# Minibinder mutations against exosporium protein C

The target is exosporium protein C from Bacillales, possibly a single domain of it: MPTQFLDQRISVISQGATVPILATPVLIGDIGLQTVGVLAQNVGNVRVELNAMIILTGLTAGTYRVQIAREGTPLFTADYAGTNLANVNPPSYTVTDFPPAANVLTGQIRYTLTIQLTGGTGGTVQGSFFGGSVVAG

The starting binder has 78 residues: MEEEEEVKEEFKKIVDEYIELLKEAFEKFGVKRSNIEIAKKLKEEGKNMSPQYLKLLIFFIKIMIKQLKKLLEEEEEQ

Co-folded model of the target and the binder:
């Protein structure tokens, strides 16, 4: 089966665009990865490598959730007490996804990075880097 | 100040490398939609970014570059 590179995209929040962390999920990364051109023999053998880095400031003793999702369905969830998150700031993640053929056949797969408070208040996203690479075969 | 300029110069260089690798990969694999506009925008925006922020962004871009280089090297070995 021939290897296919189908897409690579990045999403970056510019420095200076301070984004408050809220109790509802805050979208801090959003990429639409193209799967157009995938060979029929490769439709069931697509892999996506996702990379994220989040730069945080003003973290309080609250609790926080970072989530990476495919079309709204969570693939990865990390929950933190604020002191633990401060110790690893900026947190970074690598997540590999194997999307179902149904998603691949639509021609584009949306991946999102979110952060939310799950308890307490405070915290600001100072920067967010989110990227994905799509390979088949 | 000298350190700041060195980081900004490294950033320009790494973004230029990323753009060229993306073009090479898109052409070689026949990808019809290019996503180099974000990288071009980052190059311009990097002029106003702090050295600490740029170091993190450089690290992230290097991850993307490594993925492209690995892919292009595997294709050459066939």

The site lies mostly on the target's strands. Binder helix 1 covers target Phe5 and Gln8, while helix 2 follows the strand through Arg9, Ile10 and Val12. Helix 3 lies across target Asn51, Met53, Ile55 and Phe129, with Gln15 near one end and Glu49 and Ser133 toward the other.

All structures and effects described here come from computational prediction, not from measurement. Each trial mutates the incumbent, meaning the best binder so far, and is compared with it.

## Trial 1

Y18E/R33Y/L57K/F59Y is predicted to weaken binding greatly. The mutant has no reliable pose, so only the old contacts offer clues. Binder Tyr18 hydrogen-bonds to target Gln8, and binder Leu57 and Phe59 rest against target Phe129 and Met53. Burying a lysine on that nonpolar surface is plausibly costly. The starting design stays.

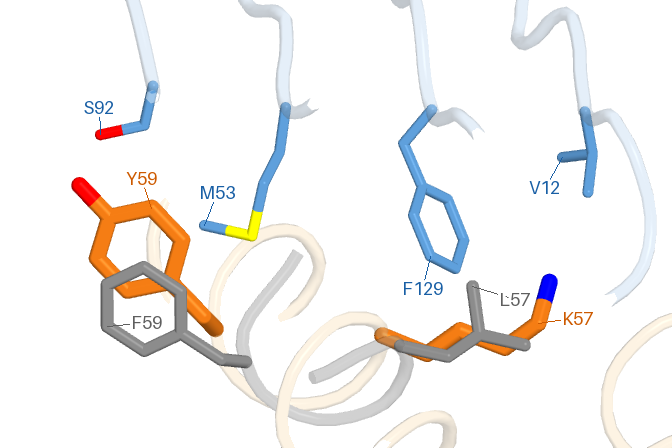
L57K and F59Y near target Val12, Met53 and Phe129, with old side chains gray, new ones orange and target residues blue. In every panel, a dashed line is a polar contact in that particular model; a bond that most other predictions lack is treated as absent in the text.

## Trial 2

With F29V/S50T/M64S, computed binding goes down sharply, and again no dependable pose emerges. In the incumbent, Phe29 covers target Phe5, and Met64 fills the space by target Gln8, Ile10 and Asn51. Shrinking both probably leaves gaps, though the individual effects are unknown.

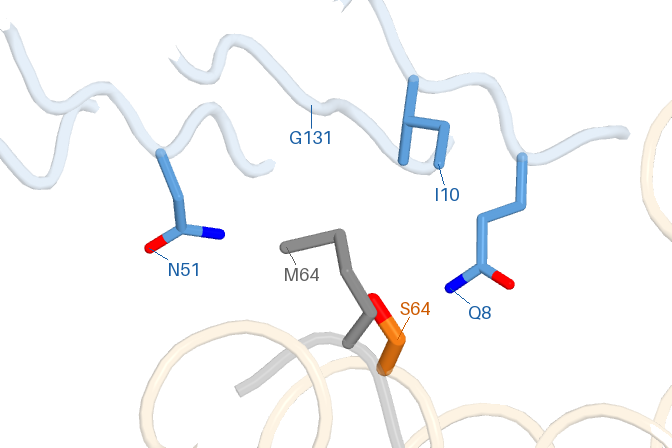
M64S beside target Gln8, Ile10 and Asn51.

## Trial 3

F26E/S50N/L56N/L71A is predicted to strengthen binding and becomes the incumbent. Binder Asn50 preserves the hydrogen bonds to target Gln15, and Ala71 still reaches target Phe5, which Glu26 leaves. In helix 3, Asn56 keeps target Met53 and Ile55 but gives up Pro90 and Phe129.

Elsewhere, binder Asn35 gains a hydrogen bond to the backbone of target Ile10, and Phe60 reaches target Gly131. Since the mutated residues mostly shed contacts, the benefit may come from better overall seating.

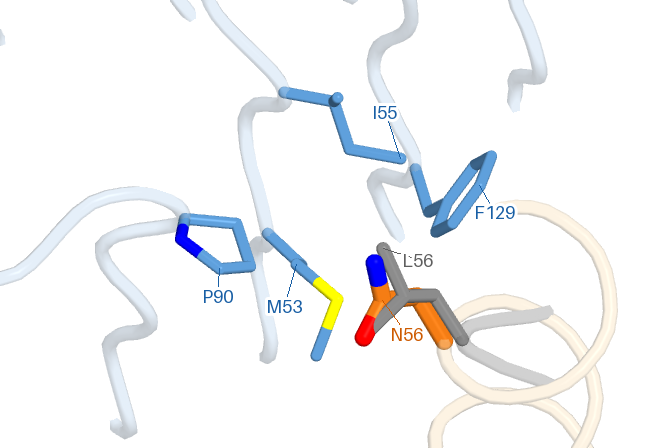
L56N among target Met53, Ile55, Pro90 and Phe129.

## Trial 4

A25N/K41R/Q67H is disfavored by the calculation and is dropped. Binder His67 trades the glutamine's hydrogen bond to target Ser133 for one to Asn51. Asn25 has no stable contact, and Arg41 only grazes target Val12. The binder's tail also rearranges its contacts, leaving no clear cause for the decline.

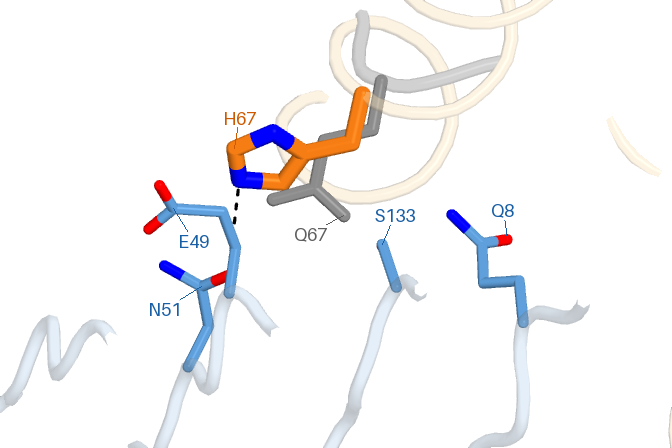
Q67H near target Glu49, Asn51 and Ser133.

## Trial 5

K32I/N50D/F59V/E74P is expected to hurt, so the incumbent stands. Binder Ile32 meets target Phe5 but loses the backbone hydrogen bond to Arg9. Asp50 and Val59 keep their partners, target Gln15 and Met53. Proline tends to break helices, and Pro74 may explain why binder Gln78 lets go of target Pro2 and Thr3.

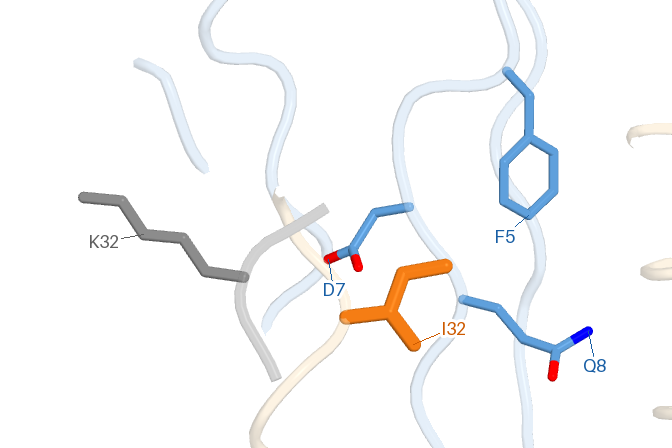
K32I near target Phe5, Asp7 and Gln8, with the old binder laid onto the new pose.

## Trial 6

The calculation strongly disfavors F29S/F60A/M64F. Binder Ser29 no longer reaches target Phe5. Phe60 spans target Ile10, Asn51 and Phe129 through Gly131, whereas Ala60 retains only Phe129. The new Phe64 covers part of the vacated surface but loses target Ile10, so a ring one helical turn away appears unable to make up for these losses.

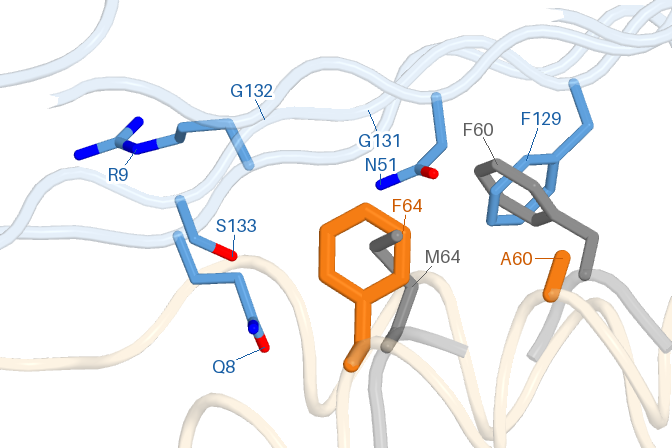
M64F and F60A near target Gln8, Asn51, Phe129 and Gly131.

## Trial 7

Computed binding goes up with R33L/Q52F/E74D, which is carried forward as the new incumbent. In the binder loop, Arg33 sits marginally against target Arg9, a like charge, while its replacement Leu33 lies against target Phe5. Phe52 brings a previously idle position in helix 3 onto target Ile55 and Pro90. Asp74 has no lasting contact. Added nonpolar burial at both ends of the site is a likely explanation, though neither substitution is tested alone.

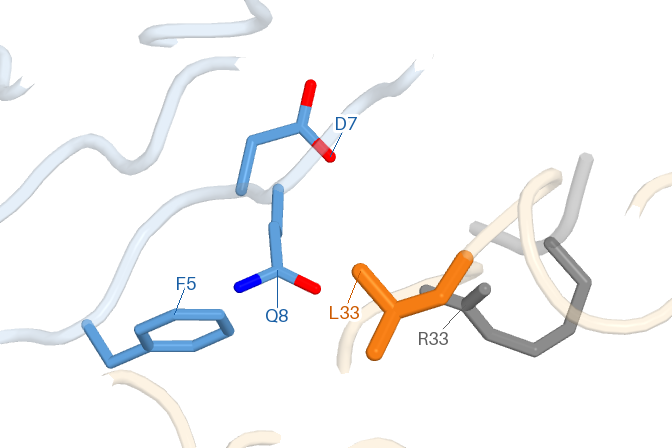
R33L beside target Phe5, Asp7 and Gln8.

## Trial 8

N35T/N50S/N56Q leaves predicted binding about the same and is not kept. Binder Gln56 extends to target Ile55 and Pro90 just as Phe52 loses them, suggesting that the two compete for one patch. Thr35 keeps the hydrogen bond to the backbone of target Gln8 but not Ile10, and Ser50 still bonds to target Gln15.

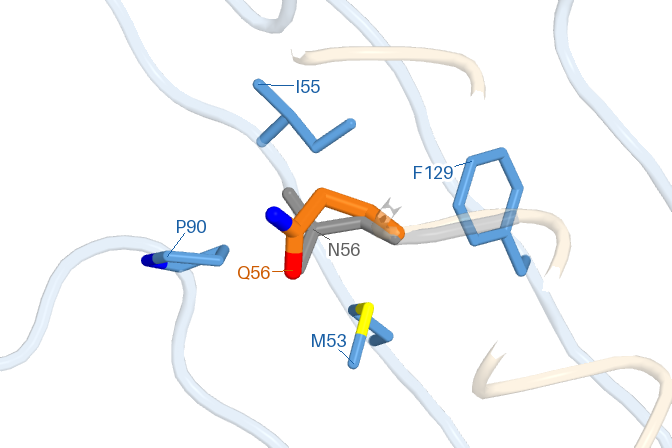
N56Q among target Met53, Ile55, Pro90 and Phe129.

## Trial 9

N35T/I38V/N56Q/Q67K is expected neither to help nor to hurt. Binder Thr35 and the smaller Val38 both stay against target Ile10, and Gln56 again takes over target Ile55 from Phe52. Lys67 exchanges the hydrogen bond to target Ser133 for a salt bridge with Glu49. These look like even trades, and the incumbent remains.

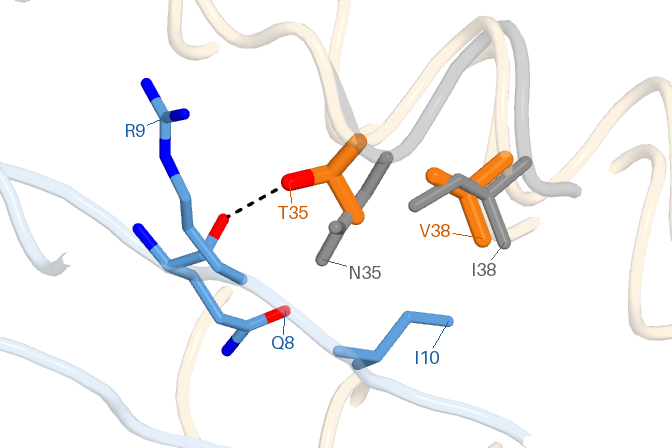
N35T and I38V along target Gln8, Arg9 and Ile10.

## Trial 10

For N35T/P51T/Q67H, computed binding holds roughly steady. Binder Thr35 again bonds to the backbone of target Gln8, and Thr51 stays off the interface. His67 hydrogen-bonds to target Asn51 as in trial 4, which suggests that the earlier decline arose from the accompanying mutations or the different background.

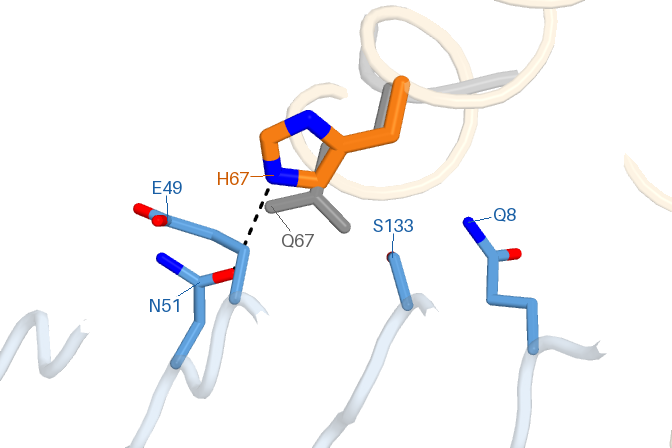
Q67H with target Gln8, Glu49, Asn51 and Ser133.

## Trial 11

Y18F/L42I/N56A/I63M is predicted to weaken binding. Without its hydroxyl, binder Phe18 cannot hydrogen-bond to target Gln8 and barely reaches it. Met63 loosens the contact with target Asn51, and nearby Gln67 loses its bond to target Ser133. Ile42 and Ala56 keep target Val12 and Met53, so the losses around Gln8 and Asn51 are the likelier cause.

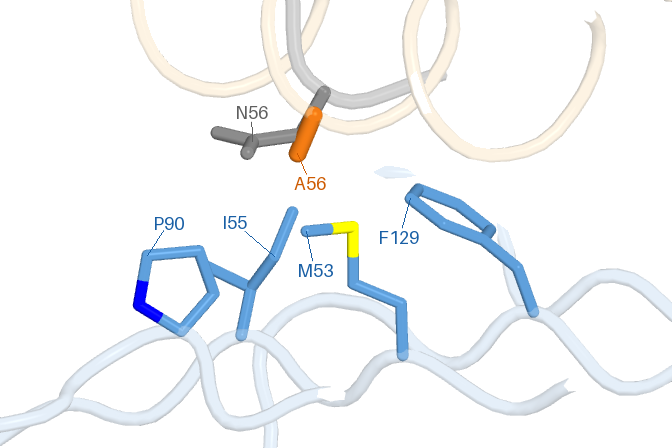
N56A near target Met53, Ile55 and Pro90.

## Trial 12

The calculation is about indifferent to S34D/L57Y/Q67F. Binder Asp34 forms a salt bridge with target Arg9. Tyr57 spreads from target Phe129 onto Val12 and Met53 and hydrogen-bonds to the Ile13 backbone. However, binder Leu42 loses target Val12 and Tyr53 loses its own bond to Ile13, so the larger ring seems to take over existing contacts. Phe67 touches target Ser133 without bonding. The incumbent stays.

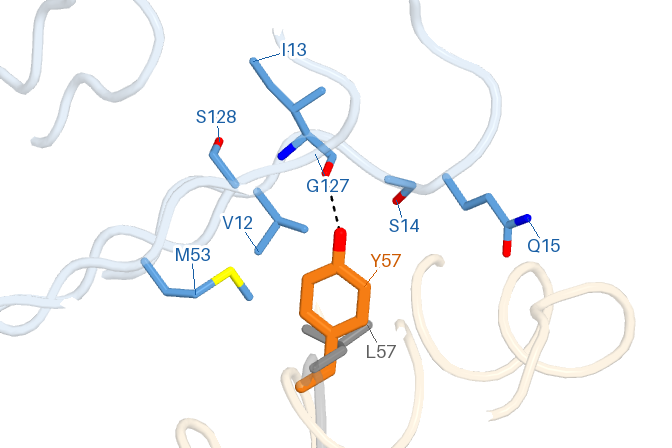
L57Y near target Val12, Ile13 and Met53.

## Trial 13

Computed binding goes down with Y18N/F52I/Y53F/M64H. Binder Asn18 loses target Gln8, Ile52 loses target Ile55 and Pro90, and His64 no longer meets target Asn51. Phe53 keeps the tyrosine's packing but cannot hydrogen-bond to the backbone of target Ile13 and Gln15. Any of these losses could contribute.

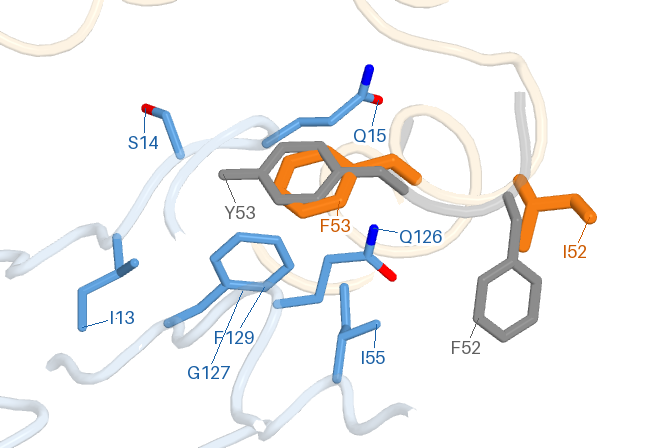
Y53F and F52I near target Ile13, Gln15, Ile55 and Phe129.

## Trial 14

L22A/V31F/Y53E makes little difference to predicted binding and is not adopted. Binder Glu53 gives up most of the tyrosine's contacts, keeping target Ile55 and adding a hydrogen bond to Gln126. Ala22 loses only a marginal touch on target Gln8. Phe31 settles against target Phe5 and Leu6, which may offset the lost ring.

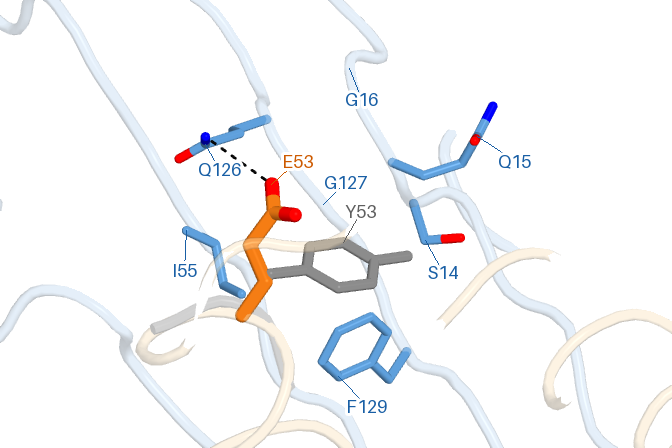
Y53E near target Gln15, Ile55 and Gln126.

## Trial 15

L22V/K32E/L42Y is expected to hurt. Binder Tyr42 adds a hydrogen bond to the backbone of target Val12, and Glu32 bonds to target Arg9 through its own backbone. Meanwhile Val22 leaves target Gln8, Tyr18 stops packing against it, and Asn35 loses its packing on target Arg9. The helices may sit less snugly on this strand, but the contacts do not settle the cause.

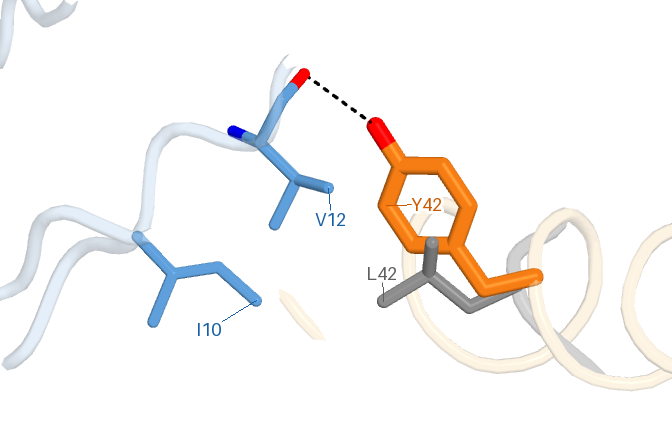
L42Y beside target Ile10 and Val12.

## Trial 16

M49Q/L57V/F60L/I63K is disfavored by the calculation. Binder Leu60 touches target Met53 and Phe129 but abandons Ile10, Asn51, Phe130 and Gly131. Lys63 turns from target Asn51 to hydrogen-bond with Thr94, while Gln49 and Val57 keep similar contacts. Together with trial 6, this suggests that position 60 needs a broad ring.

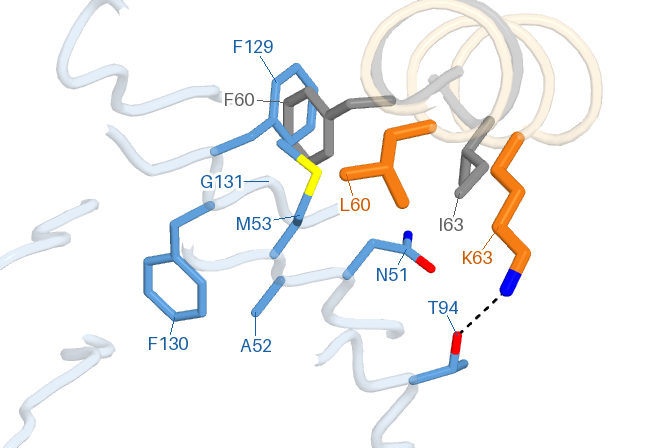
F60L and I63K near target Asn51, Met53, Thr94 and Phe129.

## Trial 17

Computed binding is essentially unchanged by L22M/Y53F/Q67K/L72F. Binder Phe53 retains its packing, Lys67 again pairs with target Glu49, and Met22 and Phe72 make no stable contact. The hydroxyl of binder Tyr53 therefore seems dispensable, which points toward the other mutations in trial 13.

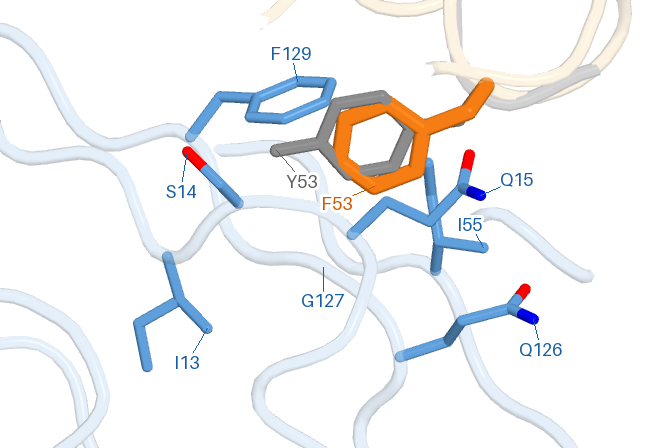
Y53F near target Ser14, Gln15, Ile55 and Phe129.

## Trial 18

E20D/N56Q/Q67H is predicted to leave binding much as it is. Binder Asp20 lies away from the interface, Gln56 reaches target Ile55 and Pro90, and His67 bonds to target Asn51 in place of Ser133. The extra contacts bring no clear advantage, and the incumbent is retained.

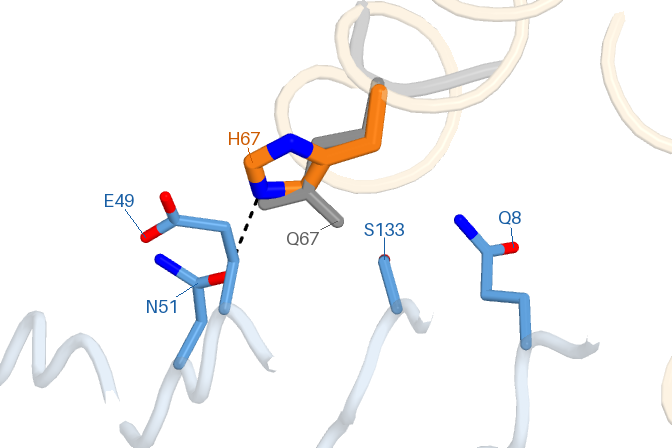
Q67H beside target Glu49, Asn51 and Ser133.

## The final design

The best design comes from trial 7 and carries F26E/R33L/S50N/Q52F/L56N/L71A/E74D. Its interface is modelled with confidence, and its predicted binding is far stronger than that of the starting binder.

Final sequence: MEEEEEVKEEFKKIVDEYIELLKEAEEKFGVKLSNIEIAKKLKEEGKNMNPFYLKNLIFFIKIMIKQLKKALEDEEEQ

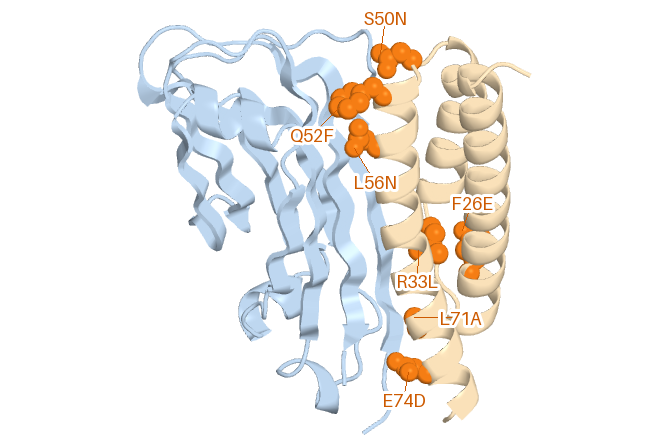
The final complex, with the target pale blue, the binder pale orange and side chains that differ from the start as orange spheres.

## What the target wants

The predictions favor a well-filled center, with binder Phe60 and Met64 covering the surface around target Ile10 and Asn51, supported by Ile63 and by nonpolar residues facing target Phe129 and Met53. They also favor hydrophobic cover at both ends: binder Phe29 and Leu33 on target Phe5, and Phe52 by target Ile55 and Pro90. Along the target's Gln8 to Ile10 strand, the favored polar partners are binder Tyr18 and either asparagine or threonine at 35.

Other binder positions appear more forgiving. Position 50 accepts asparagine or serine against target Gln15, 53 tolerates phenylalanine or glutamate, 56 takes asparagine or glutamine, and 67 accommodates glutamine, histidine, lysine or phenylalanine. New salt bridges to target Arg9 or Glu49 come with no net predicted gain.

Because mutations always come in groups, these assignments are inferences. The calculations argue against shrinking Phe29 or Phe60, replacing Met64 or Tyr18, putting lysine at 57 or 63, and placing proline late in helix 3.